Biochemist: The target is a Phyllobacteriaceae DNA-binding transcriptional repressor of flagellar, motility and chemotaxis genes, possibly just one domain, and the binder is a nanobody.

Target: MNAPLNHPLPLLDLDVLRTFVAIAETGSFTTAANAVFRTPSAVSMQIKKLEDILGRSVFARDARSVTLTTDGEMLLGYARRLLSINREVVSKFIIPDIVGVVRLGSPDDYGERVLHMS

Starting design: QVQLQESGGGLVQPGGSLRLSCAASGDFSGPVNVGWYRQAPGHQRELVAVKNSGGRTGYTESVKGRFTISRDNARKMVYLQMNSLKPEDTAVYYCNAVEDLSSSDYYDERQYWGQGTQVTVSS

Here is the predicted structure of the unmutated complex.
């Protein structure tokens, strides 16, 4: 019987989680790339890296449009919470420039939080 | 090929309103996300508002409650209603469209930009 391996769990990059949320909320890799000041290819690579770390797909492979998997929907909830904590922490030490967060919901959903865009 | 052309910019006093229009010439082949961006001198072009093909909207924090994006698919128009304008809203405003050309095998998107319309807010 082998002893369990005691390896630390990977750390998720908050910058990558911000990109993931932007894609999920805008429905578009290109629109998300614009929002986070990256190229669409860089955004696609960020998502590939995220999925490699998690061992799970967060966007459907064979969908005609950007669609979250079940794992992607779960991740979205956690990603929003982690990003919210990050904003709270940073706000205690600095006053950042106002950064827009594209928050998609029903047509009149004006959401919660501003992410720093610069 | 689709081309976008903005109109409706101009000079307005603080607290005033403007409505920007964006006309698309041609037809899109797939679902389209539309948006408005702005660029002030010495700054990067920033997202102002987006409306995805499913009808959901998003706004940058500095414009929430003051700006409203809408679209009229029959007329091939996108609008930005800008209320309670501030000097900080002074910028060139660009219409944007992102066409979803993805298939079951890959994601593929095409992006279109207008030429821009100047909005100046000063007393």

How does it sit, numbering each chain sequentially?

Structural biologist: All structures and outcomes here are computed predictions, with no binding measured. In the nanobody's CDR3, E109 hydrogen-bonds to target S28 and T30, V98 and Q111 rest against T30, and Y107 lies on target F29 and V66. Binder Q111 and Y37 hydrogen-bond to target N34, framework Q44 meets target F37, and CDR1's N33 bonds to the target backbone at T26.

Biochemist: What does R56N+T57F do to the binder?

Structural biologist: It is predicted to be strongly deleterious. Neither CDR2 residue has a consistent target contact beforehand, and the mutant cannot be placed confidently, so contacts don't explain the loss.

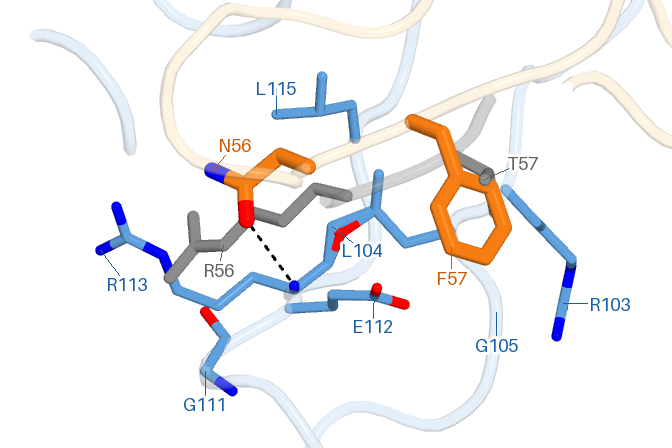
R56N+T57F near target E112, R113 and L115, with old side chains gray, new ones orange and target residues blue. The close-ups each come from a single predicted structure, whose polar contacts are dashed; only those that persist from model to model count as bonds in the text.

Biochemist: And R56F+Q111N?

Structural biologist: That design is much less likely to bind, by the model, and has no reliable pose. The shorter asparagine may fail to reach Q111's partners, target T30 and N34, but R56F could also be responsible.

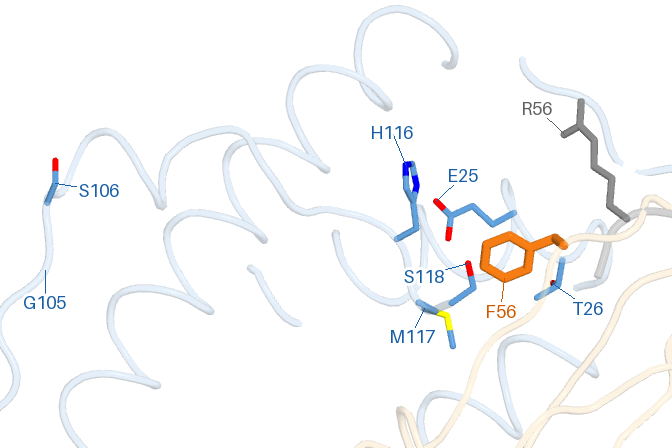
R56F near target E25, T26 and M117.

Biochemist: What about Y59R+Y107V?

Structural biologist: The pair is predicted to be neutral, so the start remains the working design. The pose shifts, and CDR2 position 59, previously unengaged, pairs backbone to backbone with target H116. V107 keeps target F29 but loses the tyrosine's contact with V66 and bond to the A60 backbone. Gain and loss may cancel.

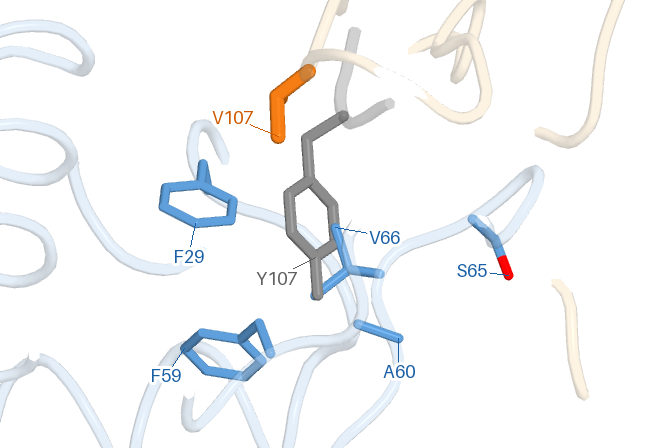
Y107V beside target F29, A60 and V66.

Biochemist: How does Y59V fare?

Structural biologist: It is expected to enhance affinity and becomes the working design. V59 also makes the backbone hydrogen bond with target H116, and binder E61 settles against that histidine, although E109 loses some contact with target S28 and F29. Removing the tyrosine ring may let the backbones approach.

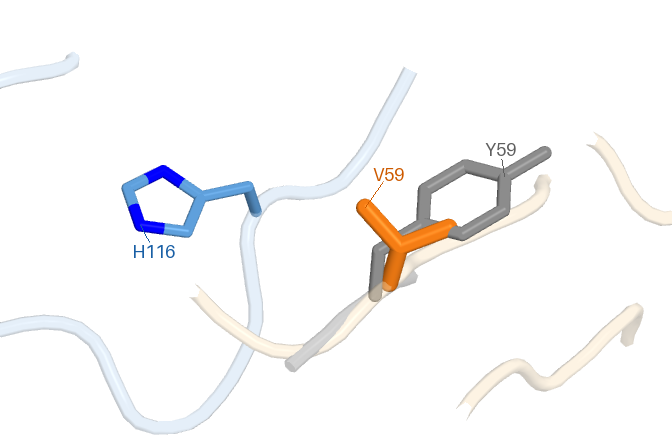
Y59V beside target H116, with the old binder laid onto the new pose.

Biochemist: And adding N52Q+N96E?

Structural biologist: That is predicted to be harmful. The asparagines only graze target T26 and N34, whereas CDR2's Q52 bonds to the target backbone at A24 and E25, and CDR3's E96 to target T31. However, binder E109 no longer rests on target T30, and Q111 loses its bond to target N34. The new bonds may not repay those losses.

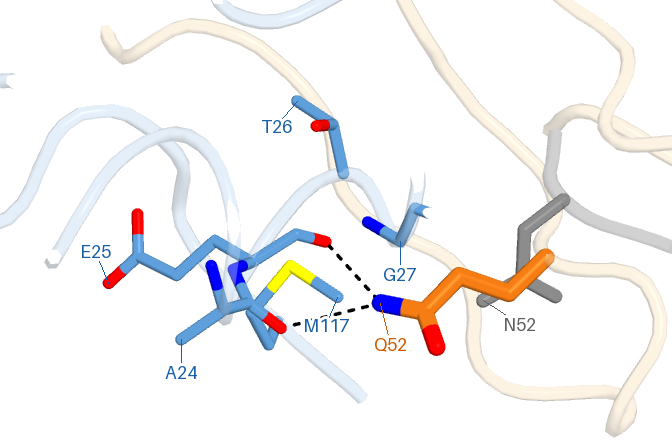
N52Q near target A24, E25, T26 and G27.

Biochemist: What happens with V59H?

Structural biologist: It is expected to reduce affinity. The backbone bond to target H116 survives, and binder E109 regains its bond to the target F29 backbone, so the contacts leave the preference for valine unexplained.

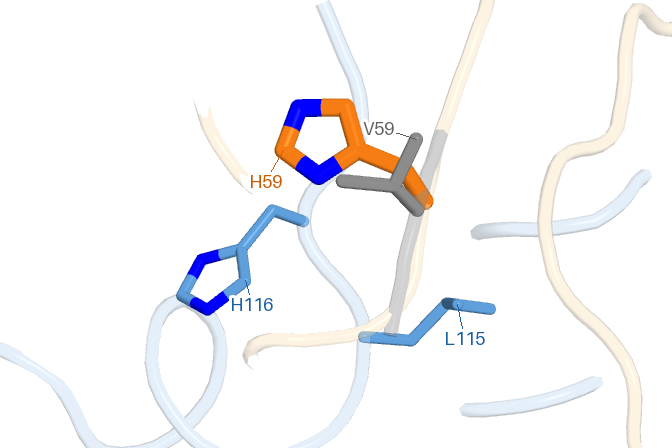
V59H beside target L115 and H116.

Biochemist: What about S102G+Y106H, in CDR3?

Structural biologist: This design is predicted to be beneficial, and both mutations carry forward. S102's hydrogen bond to target R61 gives way to one from the G102 backbone to target R64. H106 brushes target A63 and R64, where tyrosine had no lasting contact. Binder E46, V50 and T57 also gain contacts with target F37, L115 and S118, respectively. Glycine's flexibility may help the loop settle, though neither mutation is tested alone.

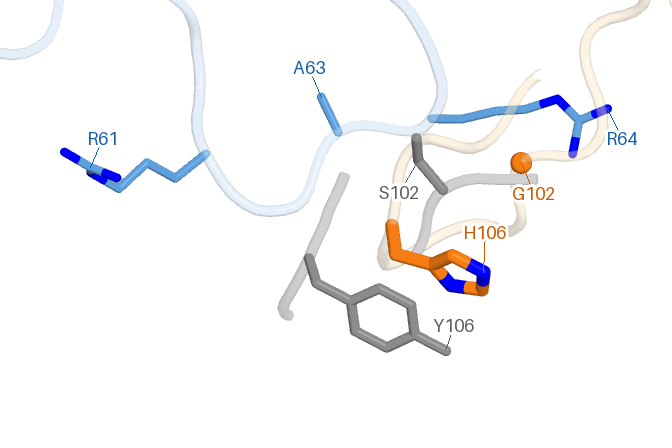
S102G+Y106H near target R61, A63 and R64.

Biochemist: And R56W+S103R?

Structural biologist: Affinity is expected to fall sharply. In the working design, R56 now lies against target M117; tryptophan meets target L115 instead. R103 loses serine's faint contact with target R64. The pose shifts, and binder E46, L47 and V50 come off target F37, A35 and L115, perhaps because the bulky ring displaces that face.

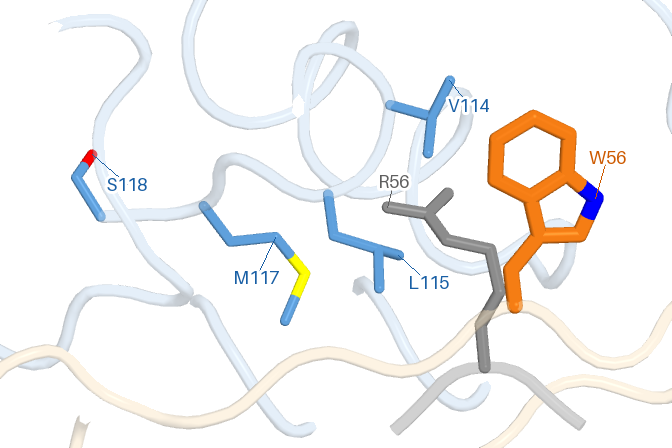
R56W near target V114, L115 and M117.

Biochemist: How about R56N+D105Y?

Structural biologist: It is less likely to bind, by the model. N56 only skims target M117 and S118, Y105 loses aspartate's light touch on target D62, and binder G102's bond to target R64 disappears. Either mutation could be at fault.

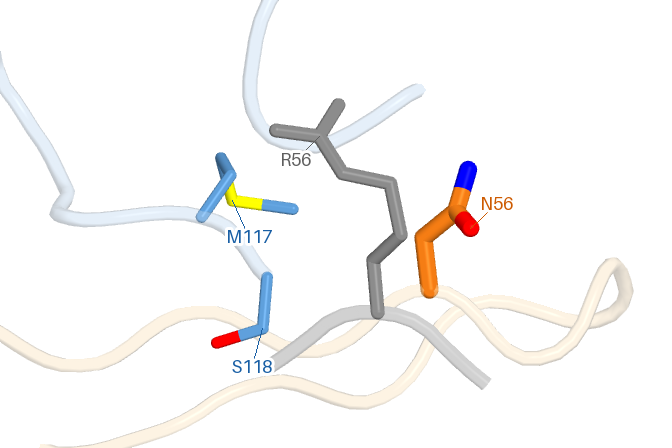
R56N beside target M117 and S118.

Biochemist: What does R56L do?

Structural biologist: It is predicted to be very harmful, leaving no dependable pose. This isolates position 56: although arginine lies on target M117, a hydrophobic replacement is not enough, suggesting that its reach or polar tip matters.

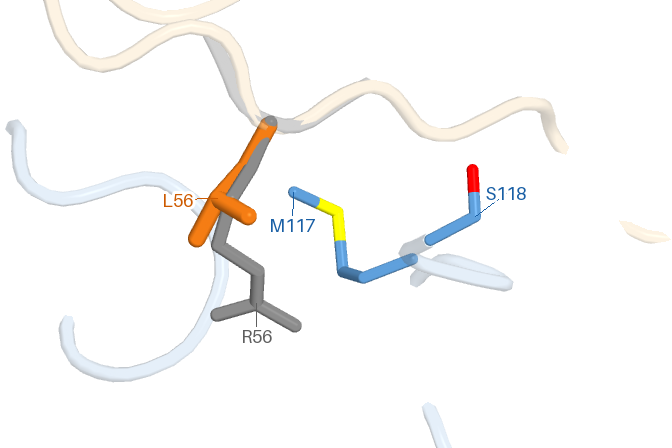
R56L near target M117 and S118, with the variant laid onto the earlier pose.

Biochemist: And N52T+S104D?

Structural biologist: The pair is predicted to be helpful and joins the working design. T52 sits against target T26, which asparagine only grazed, and binder N33 gains a hydrogen bond to target T31. Position 104 stays at the fringe of target D62 and R64, while binder D100 loses its salt bridge to R64. Compact threonine may fit well here, but its share is not isolated.

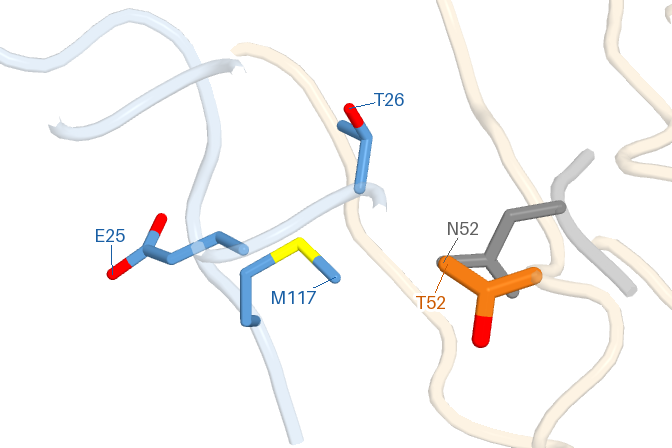
N52T near target E25, T26 and M117.

Biochemist: What about V59H+D100N?

Structural biologist: No real change in affinity is expected, and neither mutation is kept. H59 retains the backbone bond to target H116. In CDR3, N100 bonds to the backbone of target R64, which D100 hardly reached, and binder R56 gains a bond to the target E25 backbone. Since V59H alone was unfavorable earlier, D100N may be compensating.

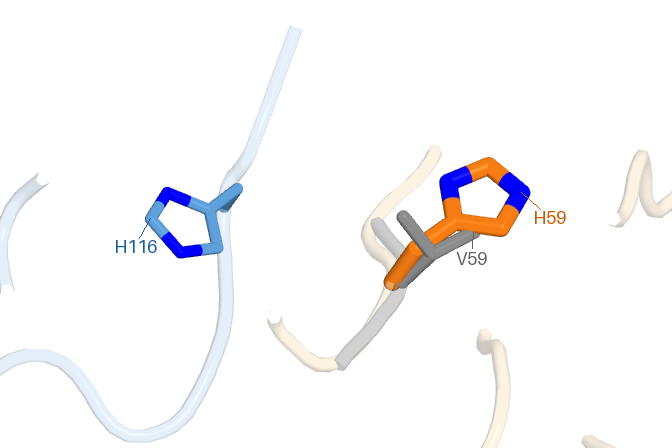
V59H beside target H116, with the old binder laid onto the new pose.

Biochemist: And N33I+V59H?

Structural biologist: That is predicted to be severely deleterious. I33 leans on target S28 but cannot make asparagine's hydrogen bonds to target T26 and T31, while position 59 keeps its backbone bond. Losing those polar contacts probably hurts, though V59H may contribute.

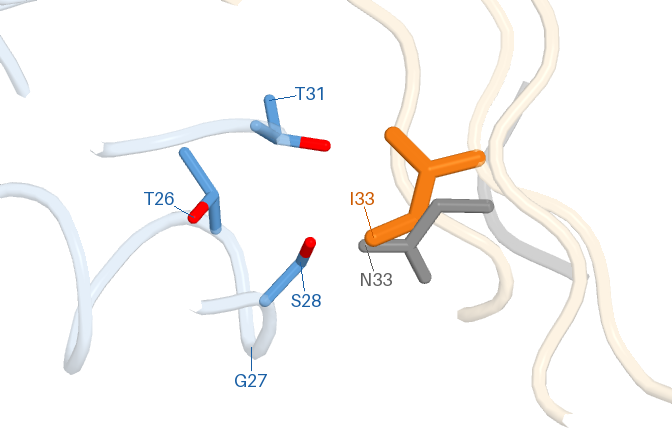
N33I near target T26, S28 and T31.

Biochemist: How does D104V fare?

Structural biologist: The model makes it less likely to bind. Aspartate brushes target D62 and R64, and valine only D62. So small a contact change explains little, though negative charge may suit the nearby target arginines.

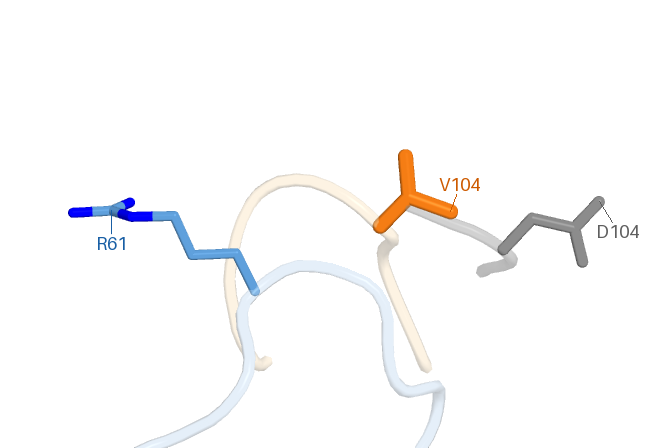
D104V near target R61, with the old binder laid onto the new pose.

Biochemist: What happens with D100N+S103V?

Structural biologist: It is expected to enhance affinity and becomes the working design. N100 again turns a marginal contact into a bond to the target R64 backbone, and R56 again bonds to target E25. Binder D105 settles on target D62, while G102 loses its bond to R64. V103, like serine, hardly meets the target, so D100N is the likelier contributor, though it is never tested alone.

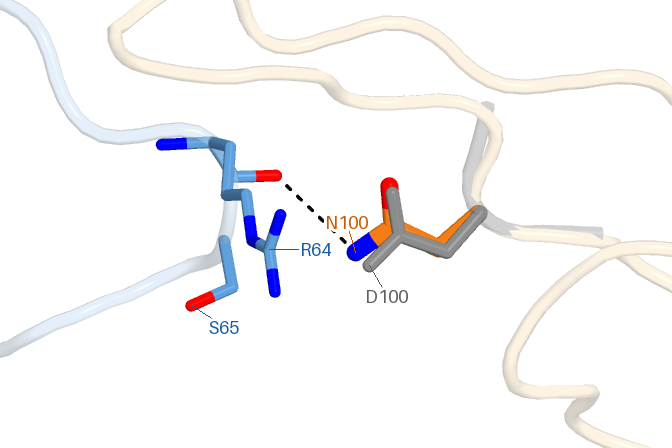
D100N beside target R64 and S65.

Biochemist: And G58Q+E109S?

Structural biologist: The design is far less likely to bind, by the model, which cannot place it confidently. Serine is probably too short for E109's bonds to target S28 and T30. Glutamine could also crowd target L115 to M117, which CDR2's G58 just skims.

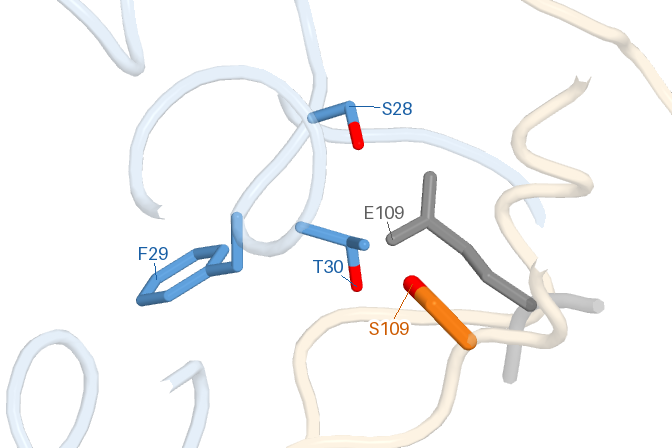
E109S beside target S28, F29 and T30.

Biochemist: What about V98N?

Structural biologist: A large reduction in affinity is predicted. Asparagine keeps valine's contact with target T30 and adds hydrogen bonds to target S28 and T31. But binder Y107 loses its bond to target F29 and contact with R64, and D105 leaves target D62. Burying an amide here may be costly and unsettle CDR3.

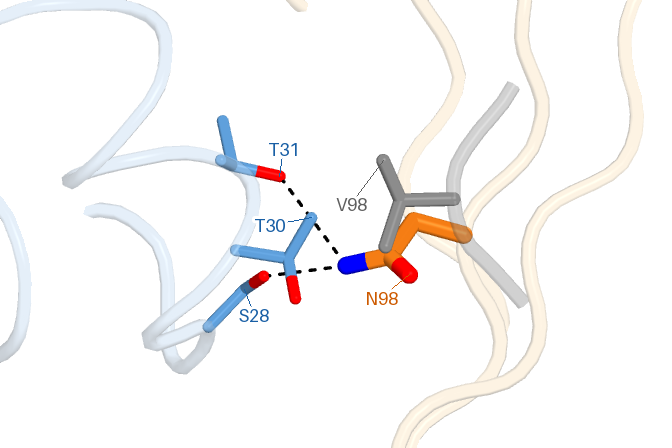
V98N near target S28, T30 and T31.

Biochemist: And N100M+Y107F?

Structural biologist: That pair is predicted to be deleterious. M100 loses the bond to the target R64 backbone. F107, lacking the hydroxyl, loses the bond to the target F29 backbone and leaves target F29 and R64 to V66 for S44. Either lost bond could matter.

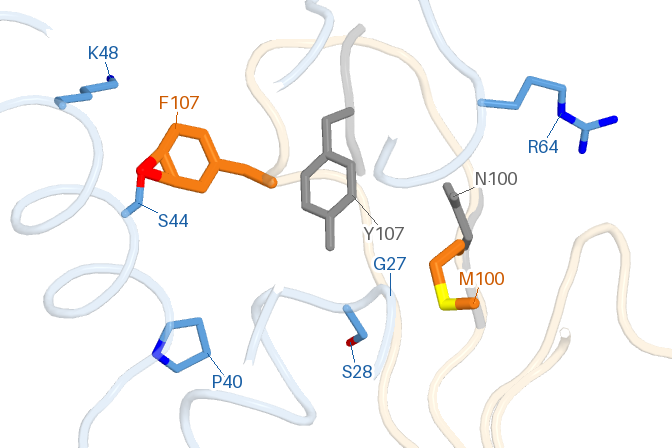
N100M+Y107F near target S28, S44 and R64, with the old binder laid onto the new pose.

Biochemist: Which design is best overall?

Structural biologist: The one carrying N52T+Y59V+D100N+S102G+S103V+S104D+Y106H. By the model, it is far more likely to bind than the start, and its interface is confidently predicted.

Final design: QVQLQESGGGLVQPGGSLRLSCAASGDFSGPVNVGWYRQAPGHQRELVAVKTSGGRTGVTESVKGRFTISRDNARKMVYLQMNSLKPEDTAVYYCNAVENLGVDDHYDERQYWGQGTQVTVSS

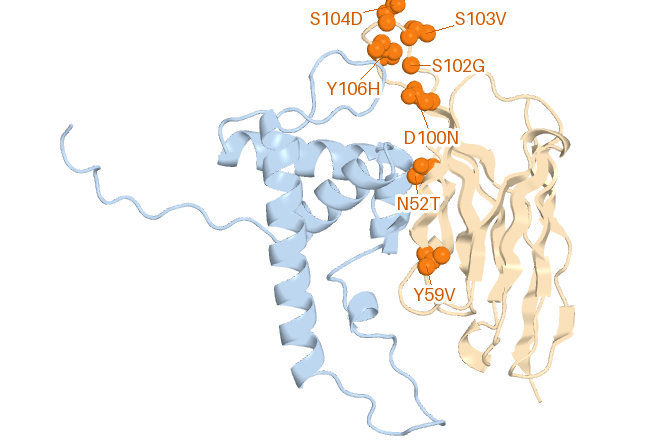
The final complex, with the target pale blue, the binder pale orange and side chains that differ from the start as orange spheres.

Biochemist: So what does this target want from a binder?

Structural biologist: The predictions favor hydrogen-bonding partners for the target stretch from T26 to N34, supplied by binder N33, Y37, E109 and Q111, with compact T52 and nonpolar V98 alongside. In CDR3, they favor tyrosine at 107 against target F29 and V66, and asparagine at 100 for the target R64 backbone, in a loop carrying G102 and D104.

Along target L115 to S118, they favor backbone pairing through binder T57 and V59, hydrophobic support from L47 and V50, and arginine at 56, spanning target M117 and E25. Every design replacing that arginine fares worse.

They argue against histidine at binder position 59, asparagine at 98 and valine at 104, and, less certainly because the mutations come in pairs, against stripping polar contacts from 33, 100, 107 or 109. Extra hydrogen bonds are not favored when they come at the expense of existing CDR3 contacts.